# Designing a nanobody against a GNAT family acetyltransferase

This site on a GNAT family acetyltransferase from Pseudomonadota poses a mixed chemical problem. Its helices and strands offer hydrophobic surface to bury, but among them lie arginines and exposed backbone groups that need either water or a polar partner. Here the binder facing both demands is a 120-residue nanobody.

Target sequence: MLQRTPLATEAMYLMMRRVFADMGYRRYEWKCDALNAPSRAAATRLGFQFEGIFRQALVYKGRNRDTAWFSIIDAEWPALQTAFEKWLAPENFDKDGQQIRRLADFR

Starting nanobody: QVQLQESGGGLVQPGGSLRLSCAASGFTVLDNLMYWVRQAPEKGLEWVSTIMPQSDDTYYKDSVKGRFTVSRDNAKNTLYLQMNSLKPEDAAQYYCATAVVEDDELINYRGQGTQVTVSS

Co-folded model of the target and the binder:
């Protein structure tokens, strides 16, 4: 079932706020199959920056796979936090619950 | 095509345990953001737990932290939610979900759900 809701974005925002503001992390990582375009796009939309490809980083179902690495660092979090909060605000959603501006447009 | 099928719900007593399963096809659980949400009657969807792609990093709503554990079995392409010390407020329809970006929007795919009932 396909749904457009802010739920996943809000959950990620709350996790990132905890990681950076409460736990004091200096970096937070997203890793996925280098060929998984949808997962890479999700990382980019959420503000993760691409760092590189780890070649043959794991074996899955008998085949070597490369891993794409992304991260957010602590210096980036204040601007990302502002962008998430503006995107999640009620005024960014129309009467049908659809976003008016994209998350990337606030960054 | 993305498909998600939840199972393992049922009726338990307070303090009981259940393990929910989510069989996935059309994508790889290991490489995608996976999460559990729930919906109690006449309430909205509520985030429960997330597991990060290619990582052991897991995150939980505060009210379930320490009681629920999300995990995956990569060989079976399956996500799990182990629920211990269940409370009446945990009763809900539980959905597993993945989120991907299409056309600059986060698209949420979820299954039909599985019902968890906790008798008081």
């Amino acid at each position: 079932m396909l749904q457009r809701t802010p739920l996943a974005t809000e959950a990620m925002y709350l996790m990132m706020r905890r990681v950076f503001a409460d736990m004091g992390y200096r970096r937070y990582e997203w890793k996925c199959d280098a060929l998984n375009a949808p997962s890479r796009a999700a990382a980019t939309r959420l503000g993760f920056q691409f760092e590189g490809i780890f070649r043959q980083a794991l074996v899955y179902k008998g085949r070597n796979r490369d891993t794409a690495w992304f991260s957010i660092i602590d210096a980036e979090w204040p601007a990302l936090q502002t962008a998430f909060e503006k995107w999640l605000a009620p005024e960014n959603f129309d009467k049908d619950g659809q976003q008016i501006r994209r998350l990337a447009d606030f960054r | 095509q993305v498909q998600l099928q939840e199972s393992g719900g049922g009726l338990v007593q307070p303090g009981g345990s259940l393990r929910l399963s989510c069989a996935a096809s059309g994508f790889t659980v290991l490489d995608n953001l996976m999460y559990w949400v729930r919906q109690a009657p006449e309430k909205g969807l509520e985030w429960v737990s997330t597991i990060m792609p290619q990582s052991d990093d897991t995150y939980y709503k505060d009210s379930v932290k320490g009681r629920f554990t999300v995990s995956r079995d990569n060989a079976k392409n399956t996500l799990y939610l182990q629920m211990n010390s269940l409370k009446p407020e945990d009763a809900a329809q539980y959905y597993c979900a993945t989120a991907v970006v299409e056309d600059d929007e986060l698209i949420n795919y979820r299954g039909q759900g599985t019902q968890v009932t906790v008798s008081s």

All structures and binding outcomes here are computed predictions, and none is measured in an experiment. Residues are numbered sequentially along each chain, without an antibody numbering scheme. Every substitution is made in the binder and judged against the parent sequence, meaning the best design so far.

## Design 1

Gain, loss or no change from Asn108 to His in CDR3?

Result: No change is predicted, and Asn108 stays. Histidine keeps the backbone-to-backbone hydrogen bond with target Gln3 but loses asparagine's side-chain bonds to the backbone of target Gln3 and Thr5. The backbone pairing may be what matters most here.

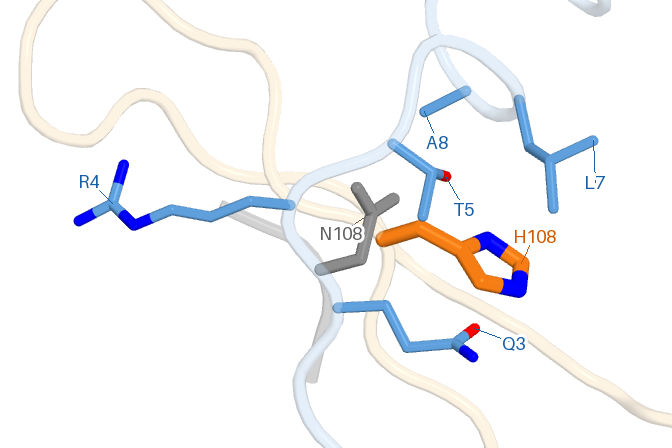
Asn108 to His near target Gln3 and Thr5, with the old side chain grey, the new one orange and target residues blue. The close-ups each come from a single predicted structure, whose polar contacts are dashed; the text counts only contacts that most of the models share.

## Design 2

Would Leu33 to Ile in CDR1 be preferred over the parent sequence?

Result: No, the parent is predicted to bind better. Both isomers rest against target Met12 and Trp30, so the contacts alone do not explain the loss. Isoleucine branches nearer the backbone and may fit this hydrophobic patch less comfortably.

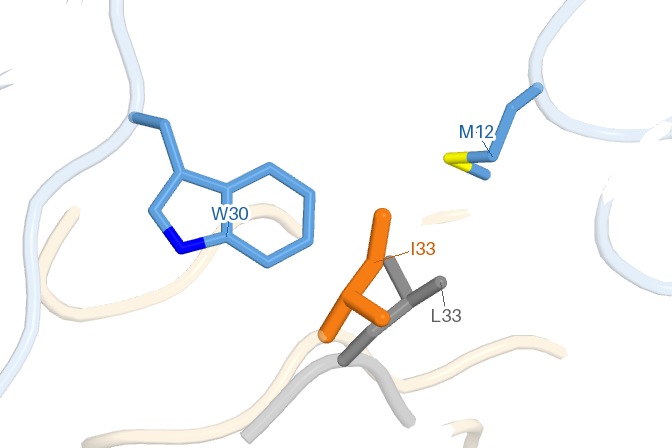
Leu33 to Ile beside target Met12 and Trp30.

## Design 3

Does Asp31 to Arg in CDR1 favour binding or disfavour it?

Result: It disfavours predicted binding. Despite the like charge of target Asp33, aspartate lies against target Cys32 and Asp33 and hydrogen-bonds to the latter's backbone. It also forms a salt bridge with target Arg65, while its own backbone bonds to target Ser39. Arginine trades all this for contact with target Asn36, plausibly because it is too long and is repelled by Arg65.

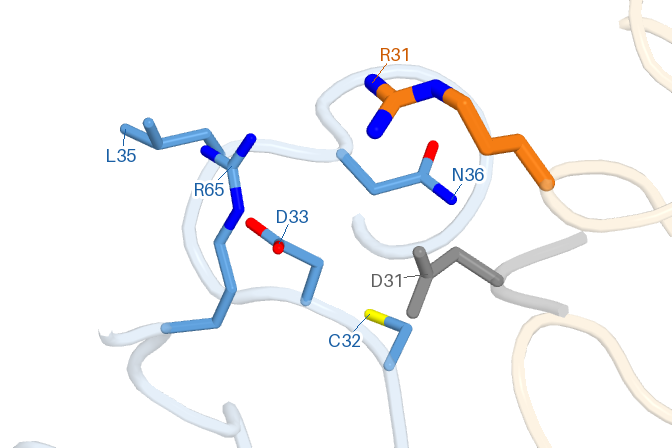
Asp31 to Arg with target Asp33, Asn36 and Arg65.

## Design 4

What does Pro53 to Tyr in CDR2 do to the interaction?

Result: It greatly loosens the modelled interaction. Proline sits against target Trp30 and Lys31. Tyrosine leaves Trp30 and reaches target Cys32 and Asp33, while binder Asp31 loses its hydrogen bonds to target Asp33 and Ser39. The large ring appears to intrude on its CDR1 neighbour's site.

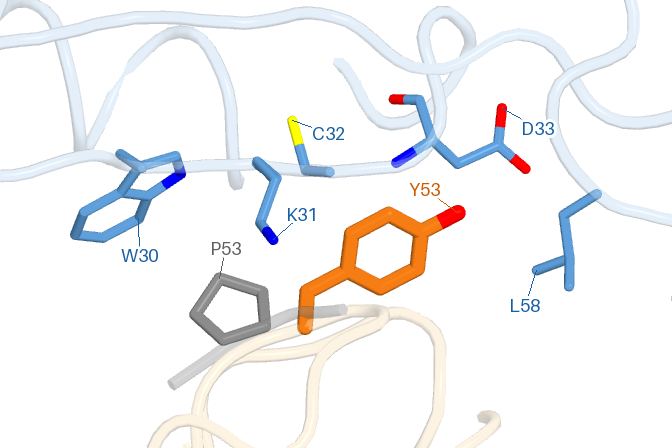
Pro53 to Tyr along target Trp30 to Asp33.

## Design 5

Gain, loss or no change from Gln54 to Asp in CDR2?

Result: No change is predicted, so Gln54 remains. Aspartate keeps hold of target Lys31 but gives up contact with target Cys32, Leu58 and Thr67, including the hydrogen bond to Thr67. A new salt bridge with target Arg65 may compensate.

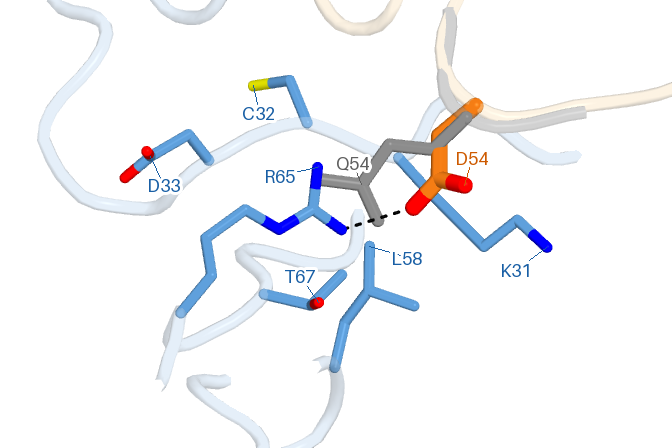
Gln54 to Asp among target Lys31, Arg65 and Thr67.

## Design 6

Would Asp57 to Trp in CDR2 engage the target better than the parent sequence?

Result: No, neither is predicted to bind better, and the parent is retained. Aspartate only grazes target Tyr28, and tryptophan only brushes target Tyr25. A large hydrophobic ring presumably offers little without a surface to bury.

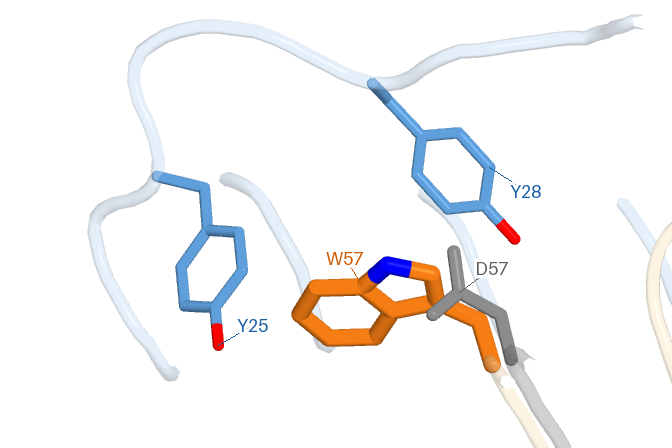
Asp57 to Trp near target Tyr25 and Tyr28.

## Design 7

Does Val101 to Asp in CDR3 favour binding or disfavour it?

Result: Neither, by the prediction, so Val101 stays. Valine touches Ala41, Ala42 and Arg45 on a target helix. Aspartate keeps the alanines, loses Arg45 and adds a backbone-to-backbone hydrogen bond with target Pro38, apparently an even exchange.

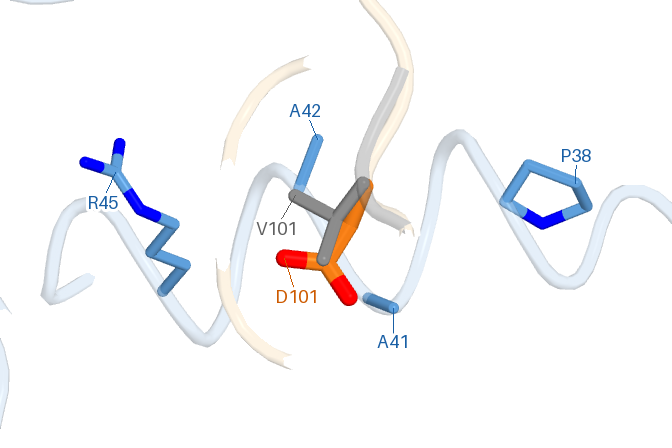
Val101 to Asp beside target Pro38, Ala41, Ala42 and Arg45.

## Design 8

What does Val101 to Glu do to the interaction?

Result: Nothing notable; the modelled interaction holds and the parent is kept. Glutamate covers target Ala41, Ala42 and Arg45 as valine does, perhaps using its methylene groups. It forms no salt bridge with that arginine, so a nearby opposite charge does not guarantee an ion pair.

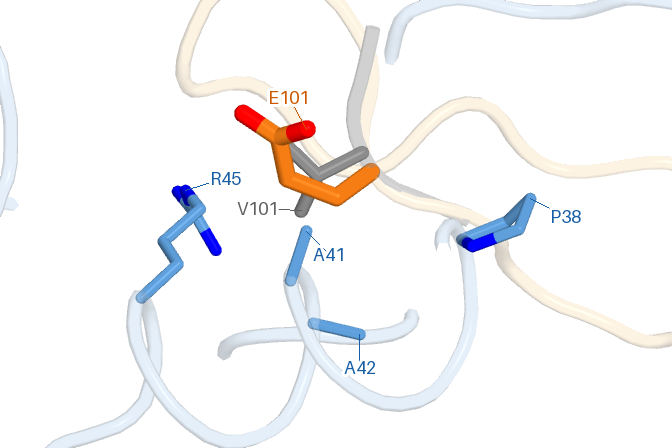
Val101 to Glu beside target Ala41, Ala42 and Arg45.

## Design 9

Gain, loss or no change from Gln54 to Leu in CDR2?

Result: A predicted loss. Leucine still touches target Lys31 and Cys32, but the hydrogen bonds to target Lys31 and Thr67 disappear, as does the bond from binder Asn74 to target Tyr60. Since aspartate is tolerated, this position seems to need polarity.

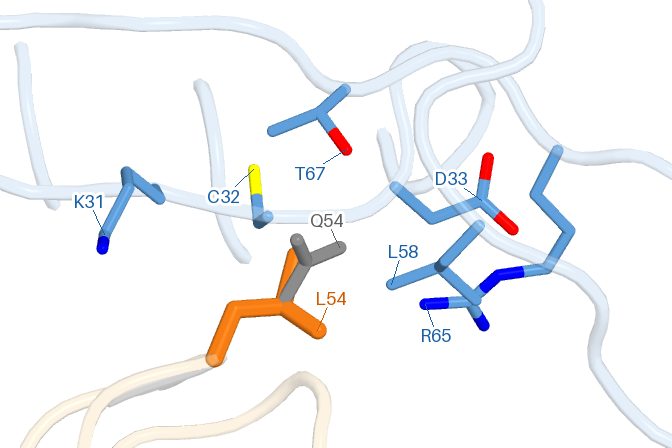
Gln54 to Leu among target Lys31, Cys32 and Thr67.

## Design 10

Would Leu106 to Phe in CDR3 be preferred over the parent sequence?

Result: Yes, it is predicted to bind better and becomes the parent sequence. Leucine contacts target Ala8, Thr9 and Arg45. Phenylalanine keeps these and also reaches target Ala42 and Leu46, suggesting that its ring fills the space between the helices more completely. Nearby, binder Glu102 gains a salt bridge with target Arg4.

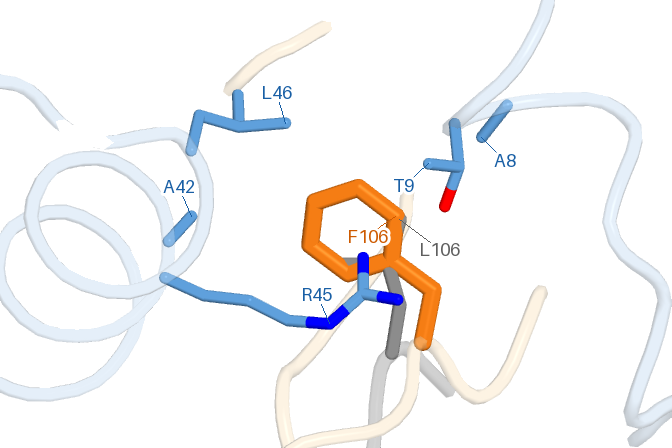
Leu106 to Phe among target Ala8, Thr9, Ala42, Arg45 and Leu46.

## Design 11

Does Asp104 to Glu in CDR3 favour binding or disfavour it?

Result: It favours predicted binding, and Glu104 joins Phe106 in the parent sequence. Aspartate touches target Arg45 and Arg102, with a salt bridge to Arg45 and a hydrogen bond to the backbone of target Ala104. Glutamate retains only the Arg102 contact and a bond from its own backbone to Arg45. These sparser contacts do not explain the gain.

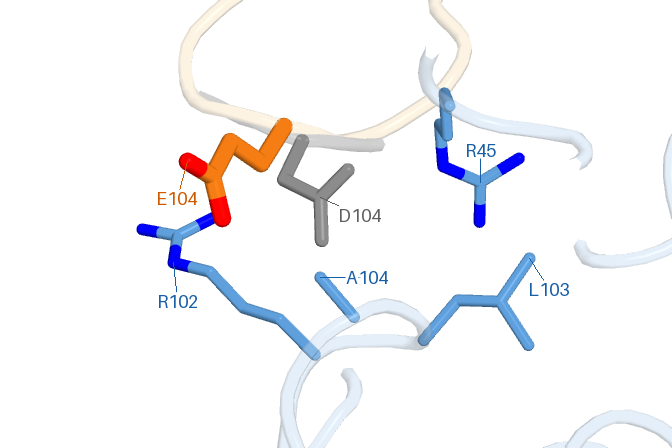
Asp104 to Glu near target Arg45, Arg102 and Ala104.

## Design 12

What does Pro53 to Phe in CDR2 do to the interaction?

Result: It sharply loosens the predicted interaction. In this parent, proline touches only target Trp30. Phenylalanine adds target Lys31 and Cys32, but binder Asp31 loses its Cys32 contact and its bond to the backbone of target Asp33. As with tyrosine, crowding of CDR1 is a likely cause.

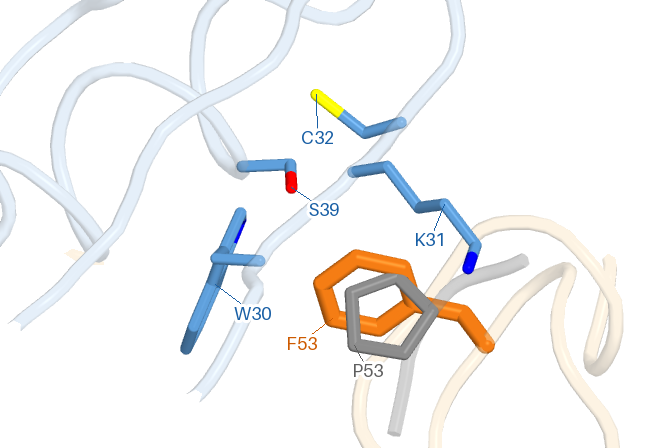
Pro53 to Phe beside target Trp30, Lys31 and Cys32.

## Design 13

Gain, loss or no change from Gln54 to Gly in CDR2?

Result: A large predicted loss. A backbone hydrogen bond to target Lys31 survives, but glycine has no side chain to lie against target Lys31 and Cys32 or bond to target Thr67. Extra loop flexibility may add to the cost.

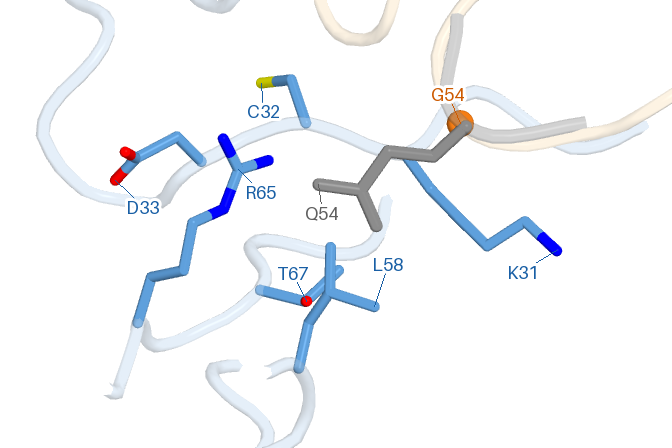
Gln54 to Gly among target Lys31, Cys32 and Thr67.

## Design 14

Would Leu30 to Tyr in CDR1 engage the target better than the parent sequence?

Result: No, the parent is expected to bind far better. Leucine leans on target Tyr60, whereas tyrosine loses that contact and merely skims target Leu58 and Arg65. The longer, stiffer side chain probably cannot settle into the same space.

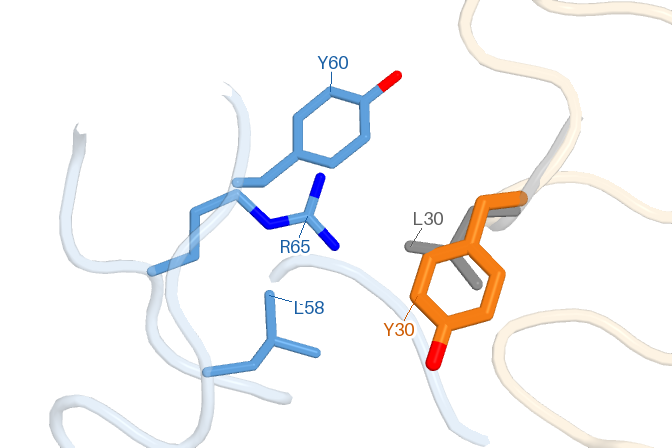
Leu30 to Tyr near target Leu58, Tyr60 and Arg65.

## Design 15

Does Val101 to Ile in CDR3 favour binding or disfavour it?

Result: It strongly disfavours predicted binding. Both residues touch target Ala41, Ala42 and Arg45, so local contacts leave the loss unexplained, although binder Asp57 and Tyr59 shift their contacts elsewhere. Size alone is a doubtful reason, because the longer glutamate is tolerated in the earlier parent.

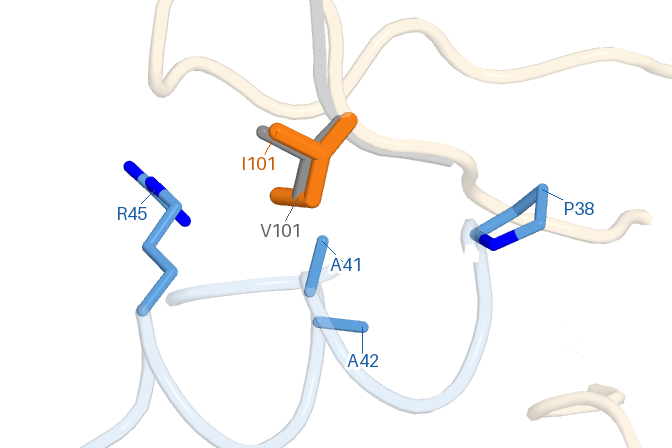
Val101 to Ile beside target Ala41, Ala42 and Arg45.

## Design 16

What does Phe106 to Ile in CDR3 do to the interaction?

Result: It loosens the computed interaction. Isoleucine keeps target Arg45 but loses target Ala8, Thr9, Ala42 and Leu46, and the backbone of binder Glu104 no longer bonds to Arg45. The smaller side chain seems unable to span the helices.

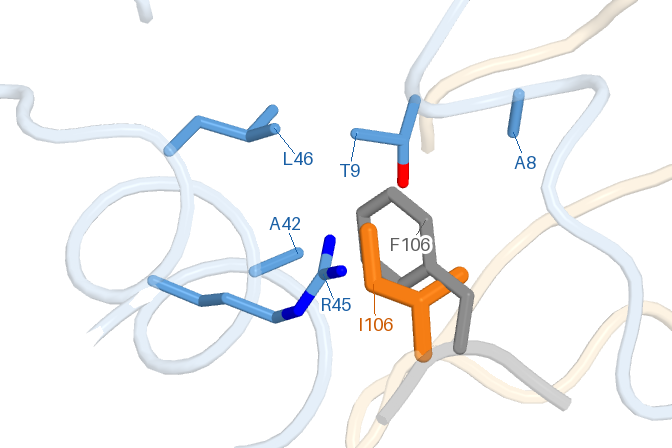
Phe106 to Ile among target Ala8, Thr9, Ala42, Arg45 and Leu46.

## Design 17

Gain, loss or no change from Phe106 to Leu?

Result: A large predicted loss. The original leucine, now alongside binder Glu104, reaches only target Ala8 and Arg45, leaving target Thr9, Ala42 and Leu46. The Glu104 backbone bond to Arg45 is again lost. This supports the inference that the ring's breadth matters.

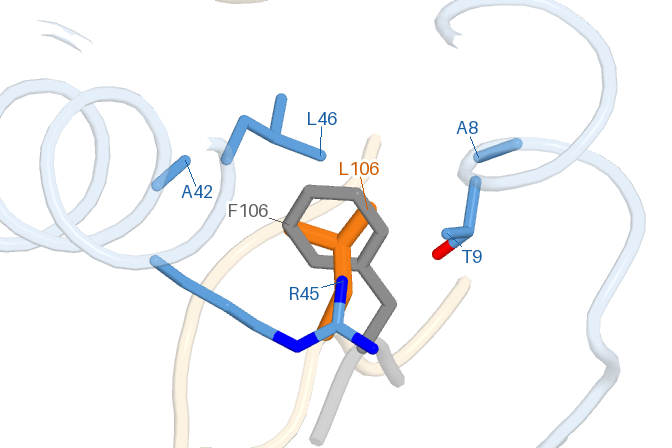
Phe106 to Leu among target Ala8, Thr9, Ala42, Arg45 and Leu46.

## Design 18

Would Asp31 to Glu in CDR1 be preferred over the parent sequence?

Result: No, the parent is predicted to bind far better. Glutamate preserves the salt bridge with target Arg65 and the hydrogen bonds to target Asp33 and Ser39, but no longer nestles against target Cys32 and Asp33. Binder Thr28 also loses target Tyr60, and binder Leu33 loses target Trp30. The extra methylene may push CDR1 out of position.

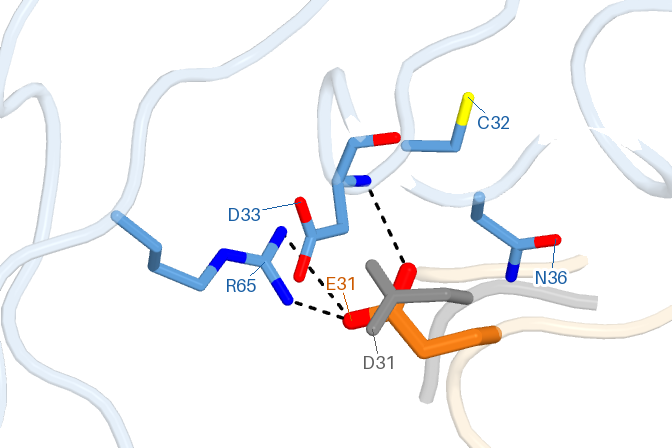
Asp31 to Glu with target Cys32, Asp33 and Arg65.

## What this target wants from a binder

The best design overall carries Leu106 to Phe and Asp104 to Glu. It is predicted to bind far better than the starting nanobody, and its interface is modelled with confidence.

Final sequence: QVQLQESGGGLVQPGGSLRLSCAASGFTVLDNLMYWVRQAPEKGLEWVSTIMPQSDDTYYKDSVKGRFTVSRDNAKNTLYLQMNSLKPEDAAQYYCATAVVEDEEFINYRGQGTQVTVSS

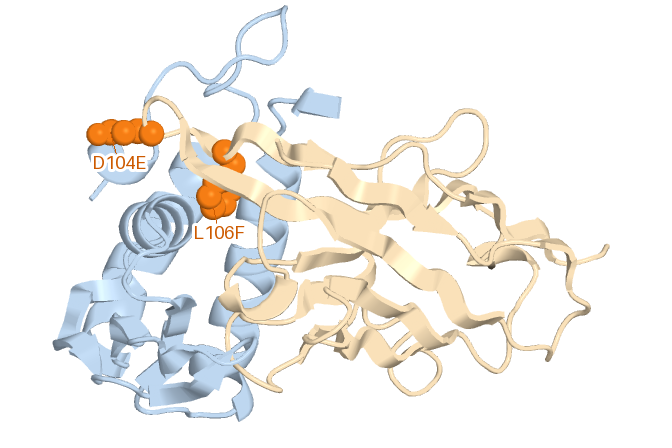
The final complex, with the target pale blue, the binder pale orange and binder Glu104 and Phe106 as orange spheres.

In CDR3, the predictions favour phenylalanine at position 106, bridging the target helices that carry Ala8 and Arg45, over leucine or isoleucine. They also favour glutamate over aspartate at 104, for reasons the contacts do not reveal. Binder Asn108 and Arg110 pair with the target's N-terminal backbone.

In CDR1 and CDR2, the predictions favour keeping the existing fit: binder Leu30 against target Tyr60, binder Leu33 and the compact Pro53 against target Trp30, and the short, acidic binder Asp31 beside target Arg65. Position 54 does best with a polar side chain, either glutamine or aspartate. Tryptophan at 57, an acid at 101 and histidine at 108 are each tolerated in the starting sequence without predicted benefit.

The predictions argue against aromatic rings at 53, tyrosine at 30, arginine at 31, and leucine or glycine at 54. Even conservative substitutions call for care: glutamate at 31 and isoleucine at 33 or 101 all weaken predicted binding, suggesting that this site is sensitive to side-chain shape as well as chemical class.